Side-chain changes in a minibinder for Pik1

The target is the PIK helical domain of the phosphatidylinositol 4-kinase Pik1 from Schizosaccharomyces pombe: MPSSNSGNELLLRFFESAHFTSQLCVAYLSRYPNNIGIHHFLCEKLATFPYEEIEFFIPQLIHLVLNKDSESVALEEFIISQCEQNTQCALITFWYLQAHMVDLGLQPHSSCFKICKRLYNRI

The starting binder has 69 residues: MSPAERERLRRAILARLIATFNEVQRRNGGPGASDEVLEFLEPMADIAADDPDPVAFAQFYLEFLLELN

The predicted pose of the binder on its target:
């Protein structure tokens, strides 16, 4: 019995619908950078998509996890998990993290550099 | 795209989402968009307006809304 179409109920229905693509999943991660609960849910959802879709978004996922004003524990753990499961993911991720460390090394005390170095060491 | 153009696009997409929701509600005998529903629709328009192909991206939202019961 749908007694209400409240915003929260509609959001959950949308996230579970066939219309909720991997592209939208990544867009919503970007839209809610500081919401721990939404990030946990979206990362669980993102893990359900075929690997080739996840591979396409690796650069954007790395960009999101390096956000200096928020740290997404869920997204960092997701990236680690994918790298543990898939050698290609690990290689691509290493390549992008190395590129970011070159750019961020000019500011080695920045939170972005610390996050990047931490993630690089964990993979 | 300029900030003004993006805001015009966002408002146009939002208007379309609201109209679609209201039409589906009318067909189903339900009420039009409440403030809570608007809180759900606003992020949809905001995200779509940032996409390189906003109209094609908004289609995912429109298709979802058209299937509500």
């Amino acid at each position: 019995m749908p007694s209400s179409n409240s915003g929260n109920e509609l959001l959950l229905r949308f996230f579970e619908s066939a219309h909720f693509t991997s592209q939208l999943c990544v867009a919503y991660l970007s839209r809610y950078p500081n919401n721990i609960g939404i990030h946990h849910f979206l990362c669980e959802k993102l893990a359900t998509f075929p690997y080739e879709e996840i591979e396409f978004f690796i650069p954007q996922l790395i960009h999101l996890v390096l956000n200096k004003d928020s740290e997404s524990v869920a997204l960092e753990e997701f990236i680690i998990s994918q790298c543990e499961q898939n050698t290609q993911c690990a290689l691509i991720t290493f390549w992008y993290l190395q590129a970011h460390m070159v750019d961020l090394g000019l500011q080695p005390h920045s939170s972005c550099f610390k996050i990047c170095k931490r993630l690089y060491n964990r993979i | 795209m300029s900030p003004a153009e993006r805001e015009r696009l966002r408002r146009a997409i939002l208007a379309r989402l609201i109209a679609t929701f209201n039409e589906v509600q009318r067909r189903n005998g339900g009420p039009g968009a409440s403030d809570e529903v608007l809180e759900f629709l606003e992020p949809m328009a905001d995200i779509a307006a940032d996409d390189p192909d906003p109209v094609a991206f908004a289609q995912f939202y429109l298709e979802f809304l058209l299937e509500l019961n």

The site is mostly helical. The target's Leu10, Leu11, Phe14, Leu24 and Tyr28 offer a hydrophobic surface, with the more polar Arg13, His19, Thr21, Gln23 and Arg31 nearby. The binder meets it chiefly with its second and third helices. All structures and outcomes here come from computational prediction, not from measurement. Each round changes the best binder so far, the incumbent, and is judged against it.

Round 1. Q: Would threonine in place of Phe57 make binding worse or better? A: Worse, by prediction. On the third helix, phenylalanine rests against the target's Gln23 and Leu24, whereas threonine only grazes Leu24. The binder's Asp46 also loses its salt bridge to target Arg31. Reduced cover of Gln23 and Leu24 may be the cost in this setting. The start remains the incumbent.

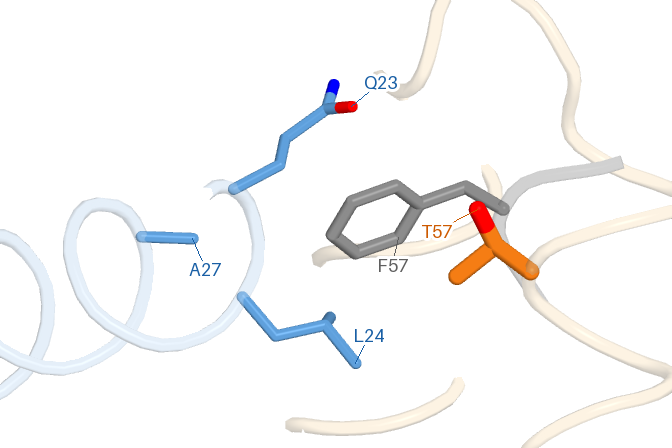
Threonine in place of Phe57 by target Gln23, Leu24 and Ala27, with the old side chain gray, the new orange and the target's residues blue. Throughout, dashed lines are the polar contacts of just the one model drawn; some don't hold up in repeat predictions, and the text doesn't count them.

Round 2. Q: Are threonine in place of Asp51 and glutamine in place of Leu68 likely to hurt the interaction? A: Yes, badly, in the model. Both sit in loops. Threonine drops aspartate's hydrogen bond to target Gln23, while glutamine keeps leucine's contact with target Leu10 and bonds to Arg13. Letting go of Gln23 may matter, but neither change is tested alone.

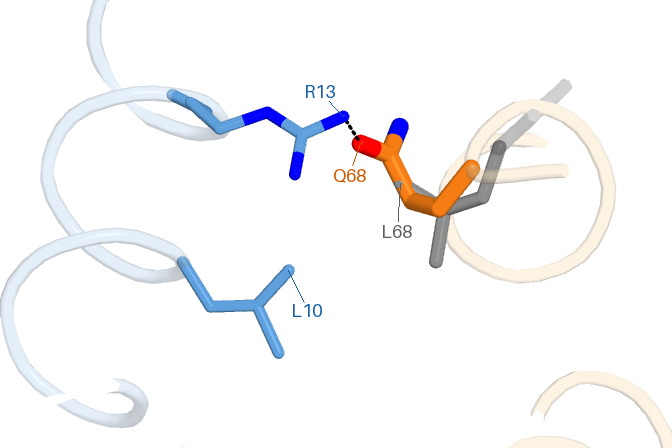
Glutamine in place of Leu68, with target Leu10 and Arg13.

Round 3. Q: Should a variant with threonine in place of Glu36 and asparagine in place of both Ile47 and Glu63 bind worse than the incumbent? A: Yes, it is predicted to bind far worse. Beforehand, Glu36 brushes the target's Ser6 and Gly7, Ile47 lies against its Tyr28 and Arg31, and Glu63 meets its His19. The variant cannot be placed reliably, so blaming the loss of hydrophobic isoleucine is only a guess.

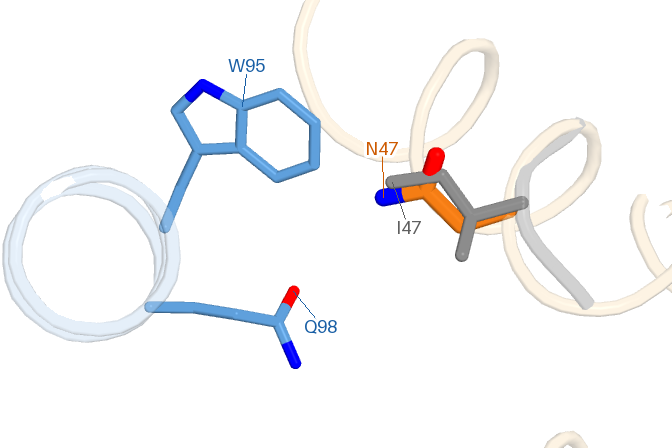
Asparagine in place of Ile47, the old binder overlaid on the new pose, with target Trp95 and Gln98.

Round 4. Q: With aspartate in place of both Glu36 and Glu63, and arginine in place of Phe60, is the binder tighter or looser? A: Tighter, as computed, and all three changes carry forward. On the second helix, the shorter Asp36 settles against target Ser6 and hydrogen-bonds to the backbone of Gly7. On the third, Arg60 keeps target Thr21 but loses Leu24, and Asp63 hardly reaches His19. The new bond is a plausible contributor, though the credit is shared.

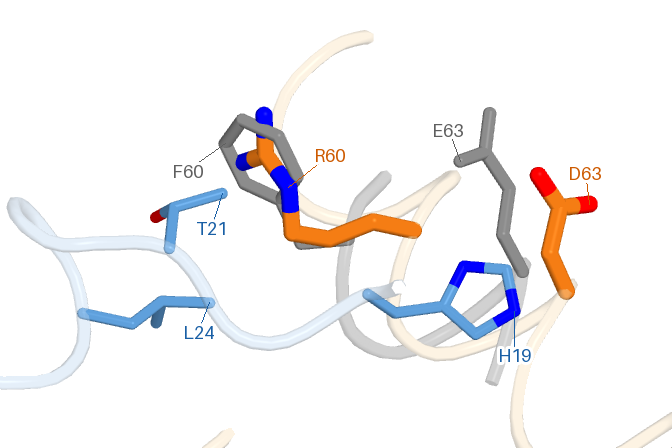
Arginine in place of Phe60 and aspartate in place of Glu63, with target His19, Thr21 and Leu24.

Round 5. Q: Do glutamine in place of Pro43, methionine in place of Asp51 and leucine in place of Arg60 push affinity up or down? A: Neither, the prediction suggests. Position 43, on the second helix, shifts from the target's Tyr28 and Arg31 to its Tyr32. Methionine trades a hydrogen bond to target Gln23 for packing, and leucine loosens the contact with Thr21. Gains and losses may cancel, and the incumbent stays.

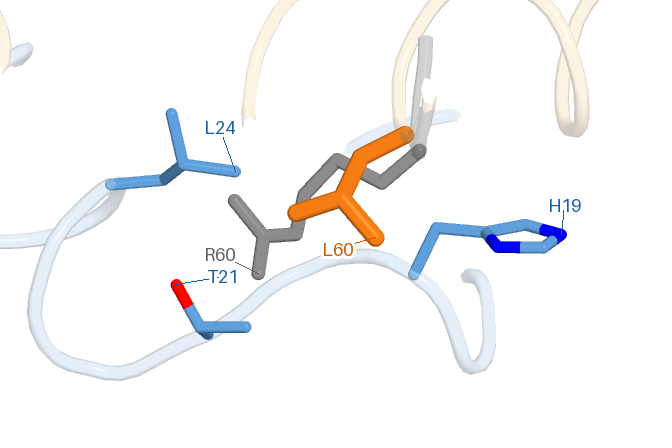
Leucine in place of Arg60, with target His19, Thr21 and Leu24.

Round 6. Q: In which direction does leucine in place of each of Asp36, Phe40 and Tyr61 push binding? A: Steeply downward, in the model. In the incumbent, Asp36 bonds to target Gly7, Phe40 covers Gly7, Leu10, Leu11 and Phe14, and Tyr61 touches Phe14 and Leu24. No dependable arrangement emerges for the variant. Leucine's side chain cannot hydrogen-bond and probably covers less of this surface than a ring does.

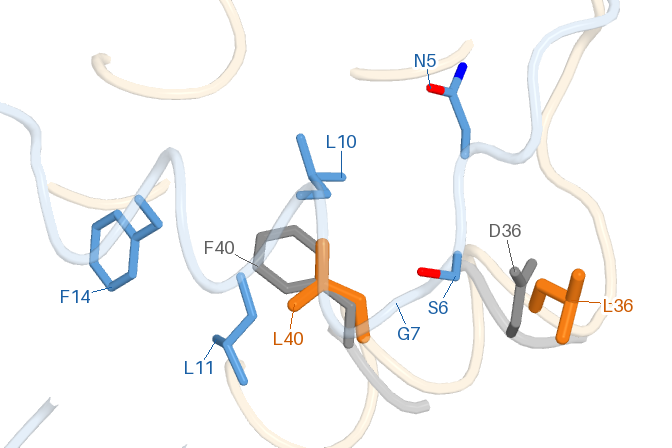
Leucine in place of Phe40 and Asp36, with target Ser6, Gly7, Leu10, Leu11 and Phe14.

Round 7. Q: Would tyrosine in place of Phe21, alanine in place of Met44 and glutamate in place of Leu66 make binding worse or better? A: Neither, by prediction, so none is kept. On the first helix, phenylalanine skims target Leu10, whereas tyrosine hydrogen-bonds to Asn5. On the second, alanine gives up methionine's contact with target Phe14 and just reaches Tyr28. Position 66 makes no lasting contact either way.

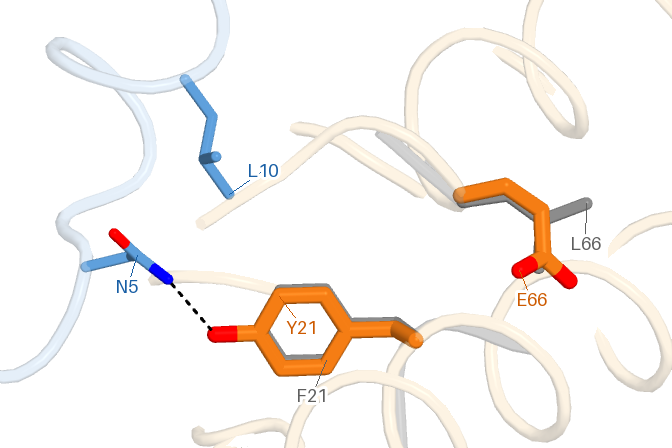
Tyrosine in place of Phe21 and glutamate in place of Leu66, with target Asn5 and Leu10.

Round 8. Q: Are methionine in place of Asp51 and threonine in place of Phe57 likely to hurt the interaction? A: No, they are expected to help, and both join the incumbent. Methionine lies against target Gln23 instead of bonding to it, threonine again only grazes Leu24, and the binder's Arg60 gains a hydrogen bond to the backbone of target His19. Threonine alone hurts in round 1, so perhaps methionine makes up for the missing ring at Gln23, although the round 4 changes are also present now.

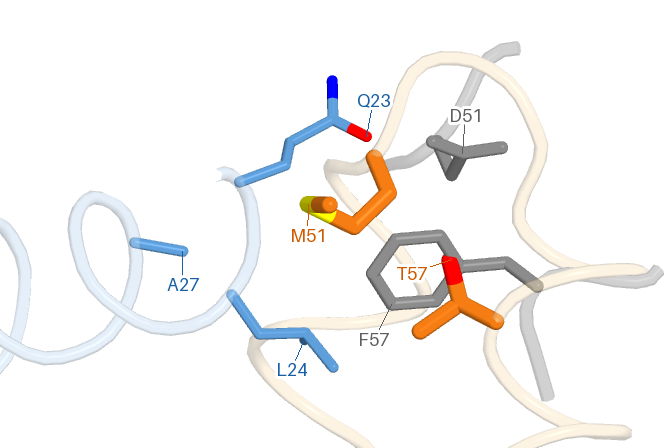
Methionine in place of Asp51 and threonine in place of Phe57, with target Gln23, Leu24 and Ala27.

Round 9. Q: Should the variant with aspartate in place of Pro43 bind worse than the incumbent? A: No, its predicted binding is about the same. Proline touches target Tyr32, while aspartate hydrogen-bonds to it and forms a salt bridge with Arg31. The binder's Phe40, however, loses target Gly7 and Phe14, which may offset the charge pairing. Proline stays.

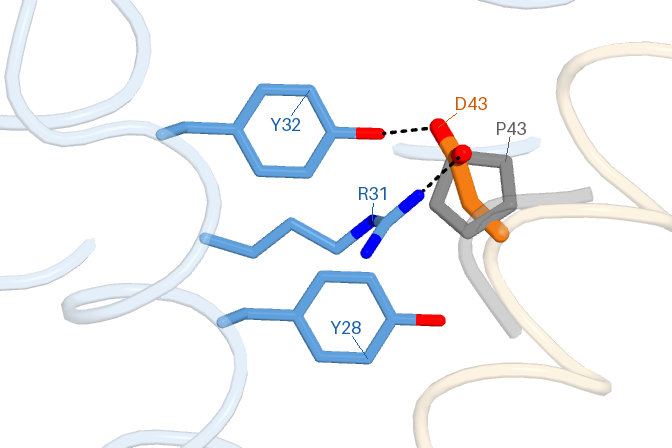
Aspartate in place of Pro43, with target Tyr28, Arg31 and Tyr32.

Round 10. Q: With isoleucine in place of Asp46, glutamate in place of Ile47 and tryptophan in place of Leu68, is the binder tighter or looser? A: Far looser, as computed. The changes remove a salt bridge to target Arg31, put a charge where isoleucine meets target Ala27, Tyr28, Arg31 and Tyr32, and add bulk beside target Leu10. Any could be responsible, and the new complex is too uncertain to say which.

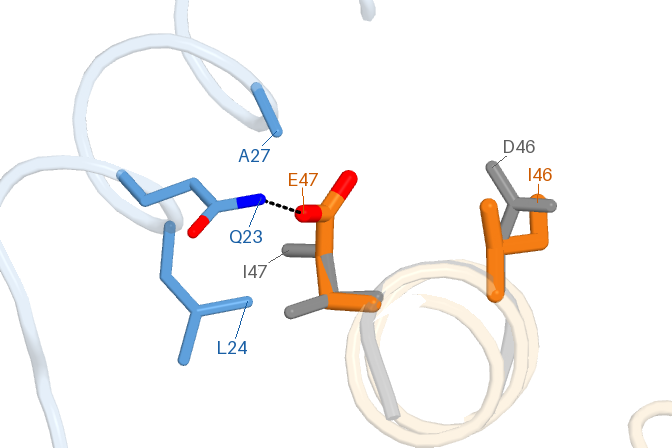
Glutamate in place of Ile47 and isoleucine in place of Asp46, the old binder overlaid on the new pose, with target Gln23, Leu24 and Ala27.

Round 11. Q: Do tyrosine in place of Arg60, leucine in place of Tyr61 and threonine in place of Glu67 push affinity up or down? A: Neither way, in the model. Along the third helix, Tyr60 keeps target Thr21 and Leu61 keeps Phe14, but both hydrogen bonds to target His19 go. New contacts with target Asn5 may compensate. Leucine's tolerance at 61 here points suspicion for round 6 toward positions 36 and 40.

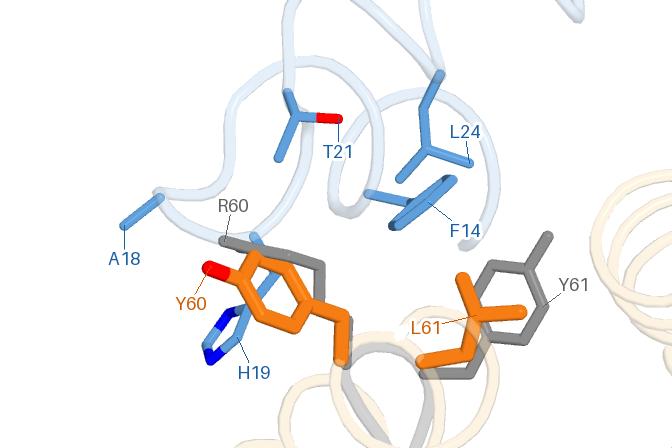
Tyrosine in place of Arg60 and leucine in place of Tyr61, with target Phe14, His19, Thr21 and Leu24.

Round 12. Q: In which direction does glutamine in place of both Met51 and Arg60 push binding? A: Downward, by prediction. Gln51 hydrogen-bonds to target Gln23 where methionine lies against it. Gln60 keeps the bond to the backbone of target His19 but loses Thr21. Hydrogen bonds seem a poor substitute for packing here, though the two effects cannot be separated.

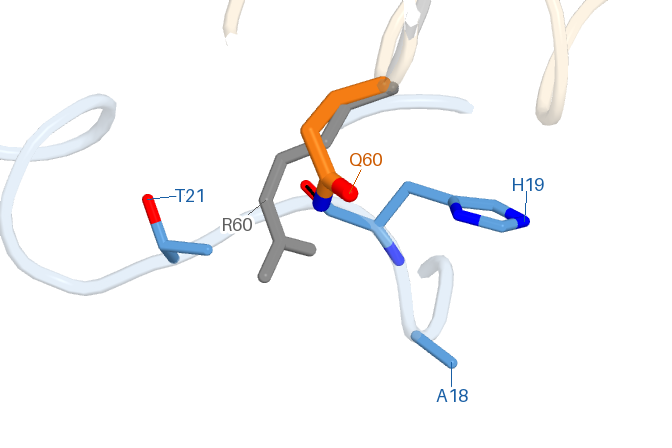
Glutamine in place of Arg60, with target Ala18, His19 and Thr21.

Round 13. Q: Would tyrosine in place of Phe21, alone, make binding worse or better? A: Neither, as modelled. The ring, now bearing a hydroxyl, again exchanges a faint touch on target Leu10 for a hydrogen bond to Asn5, while the binder's Arg60 loses its bond to target His19. Reaching Asn5 appears to bring no net benefit.

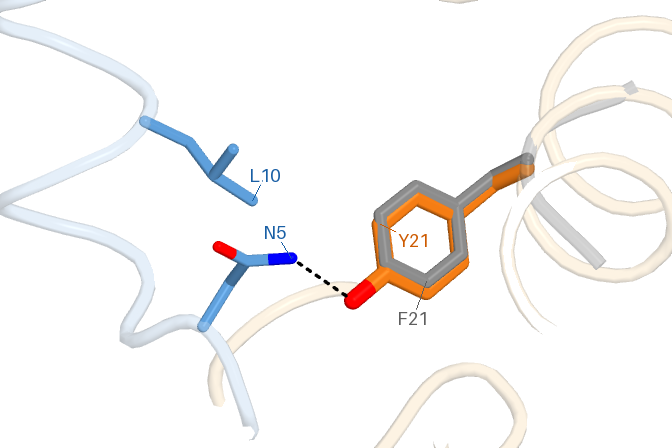
Tyrosine in place of Phe21, with target Asn5 and Leu10.

Round 14. Q: Is valine in place of Arg60 likely to hurt the interaction? A: No, it is predicted to stay about the same. Valine rests on target His19, giving up arginine's backbone bond there and its contact with Thr21. Neither the positive charge nor that bond seems essential, but the incumbent keeps arginine.

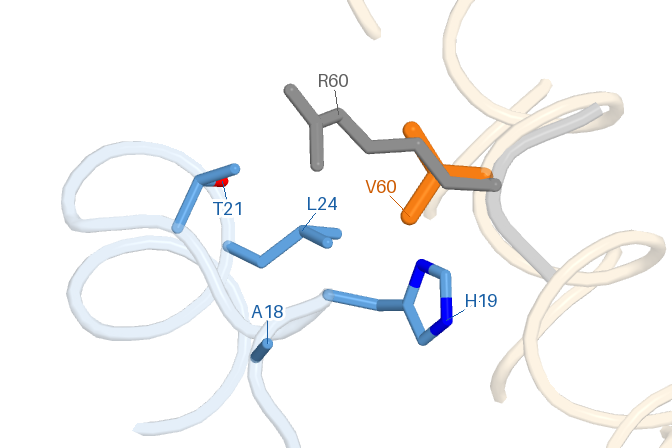
Valine in place of Arg60, with target His19, Thr21 and Leu24.

Round 15. Q: Should a variant with arginine in place of Phe64 and asparagine in place of Glu67 bind worse than the incumbent? A: Yes, far worse, in the model. From the third helix, Phe64 nestles among the target's Arg13, Phe14, Ser17 and His19, and Glu67 bonds to His19. The variant has no trustworthy placement. Since round 11 tolerates losing Glu67, the likelier cause is exchanging the ring for a positive charge beside target Arg13.

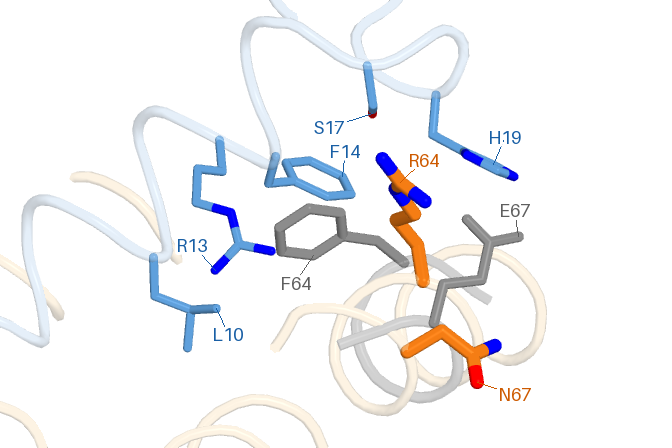
Arginine in place of Phe64 and asparagine in place of Glu67, with target Arg13, Phe14, Ser17 and His19.

Round 16. Q: With histidine in place of Tyr61, is the binder tighter or looser? A: Neither; computed affinity roughly matches the incumbent's. The smaller ring keeps target Phe14 and loses Leu24, as leucine does in round 11. The binder's Asp46 swaps its salt bridge for a hydrogen bond to target Tyr32. Reaching Phe14 may be enough for position 61.

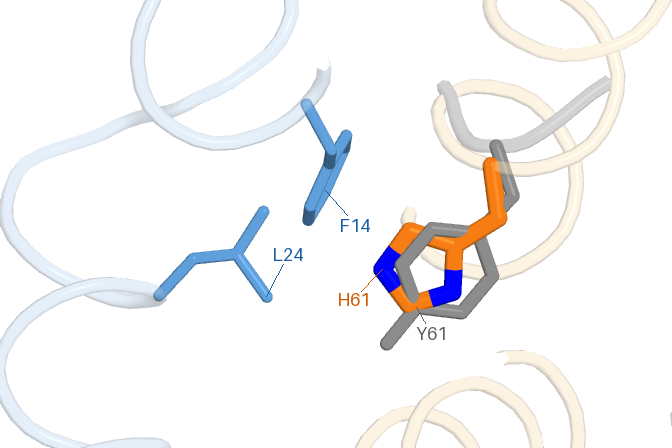
Histidine in place of Tyr61, with target Phe14 and Leu24.

Round 17. Q: Do glutamine in place of Pro43, alanine in place of Met44 and arginine in place of Tyr61 push affinity up or down? A: Sharply down, by prediction. In the incumbent, Pro43 touches target Tyr32, and the other two touch Phe14. The variant's contacts are too uncertain to read. The first two changes are tolerated in rounds 5 and 7, so arginine's charge on a hydrophobic surface is the main suspect.

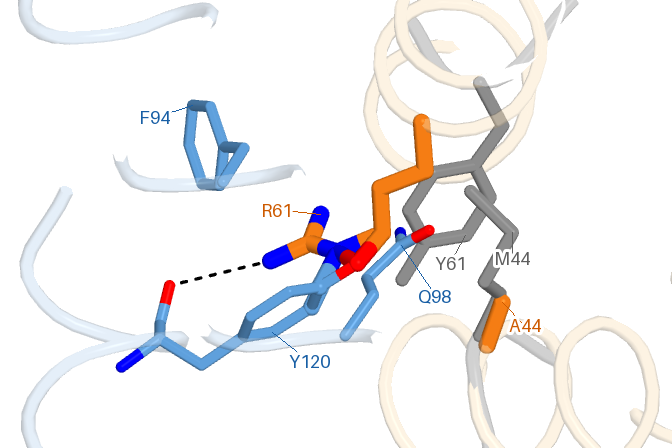
Arginine in place of Tyr61 and alanine in place of Met44, the old binder overlaid on the new pose, with target Phe94, Gln98 and Tyr120.

Round 18. Q: In which direction do alanine in place of Glu5, leucine in place of Gly30 and isoleucine in place of Arg60 push binding? A: Nowhere; predicted binding stays put. Position 5, on the first helix, has no stable contact before or after, and the loop's new Leu30 only brushes target Ser3. Isoleucine replaces arginine's contacts with packing against target His19 and Leu24, again suggesting a permissive position.

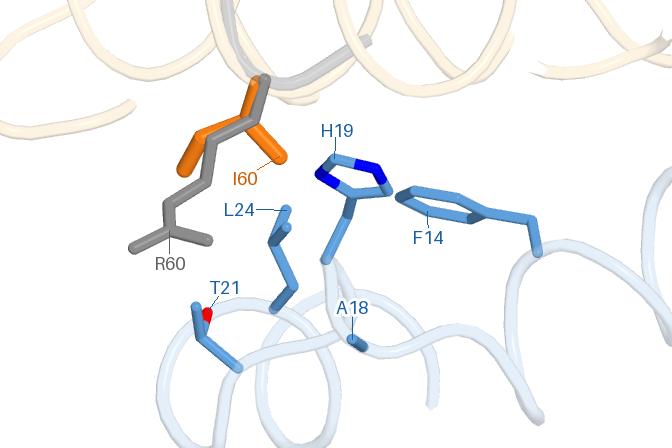
Isoleucine in place of Arg60, with target His19, Thr21 and Leu24.

Round 19. Q: Would alanine in place of Met44, alone, make binding worse or better? A: Better, as computed, and it is kept. Position 44 lets go of target Phe14 and scarcely meets Tyr28. Meanwhile the binder's Asp36 gains a backbone-to-backbone bond with target Gly7, Met51 reaches Leu24, and Tyr61 bonds to Tyr28. A smaller side chain may let its neighbours settle closer. Round 7 gains both bonds without improving, so the benefit probably depends on the surrounding sequence.

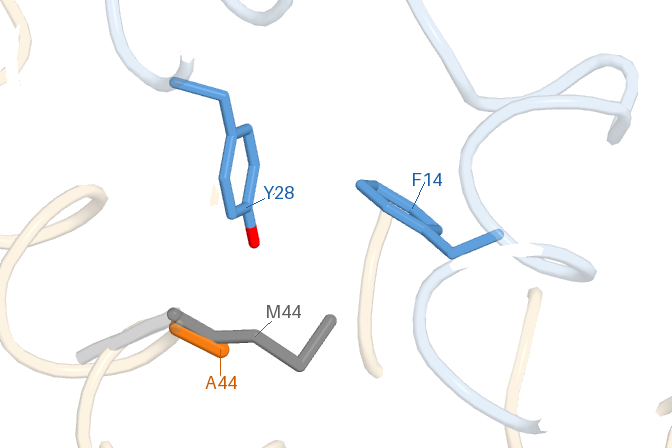
Alanine in place of Met44, with target Phe14 and Tyr28.

The best design overall, predicted to bind far better than the start, carries Asp36, Ala44, Met51, Thr57, Arg60 and Asp63: MSPAERERLRRAILARLIATFNEVQRRNGGPGASDDVLEFLEPAADIAADMPDPVATAQRYLDFLLELN

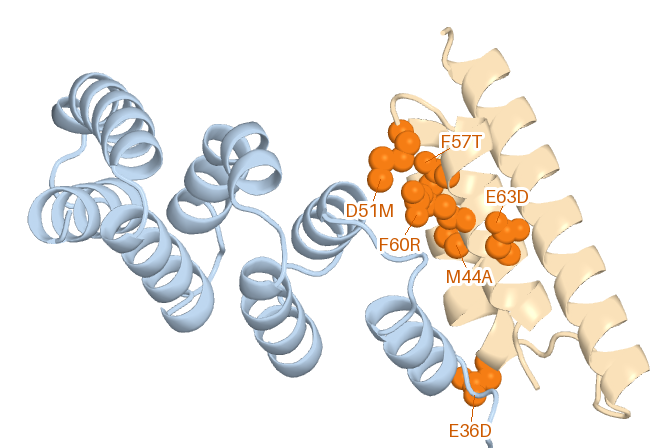
The final complex, target pale blue and binder pale orange, with side chains that differ from the start as orange spheres.

What, then, does this target want? The predictions favor a hydrophobic centre, with the binder's Phe40 over target Leu10, Leu11 and Phe14, its Phe64 between target Phe14 and His19, and its Ile47 against target Tyr28. Every variant replacing one of these three fares far worse, though always alongside other changes. Binder position 61 accepts tyrosine, histidine or leucine, each reaching target Phe14.

Around that centre, the predictions favor aspartate at 36 to bond with the backbone of target Gly7, methionine at 51 together with threonine at 57, and a small alanine at 44. Only alanine's benefit is isolated, and only in the last background. The binder's Asp46 and Glu67 supply polar partners for target Arg31 and His19, while position 60 tolerates arginine or several hydrophobic side chains.

The predictions argue against charged or strongly polar replacements at 47 and 64, arginine at 61, and shrinking Phe57 on its own. They also give little reward for simply adding a hydrogen bond or salt bridge at the rim.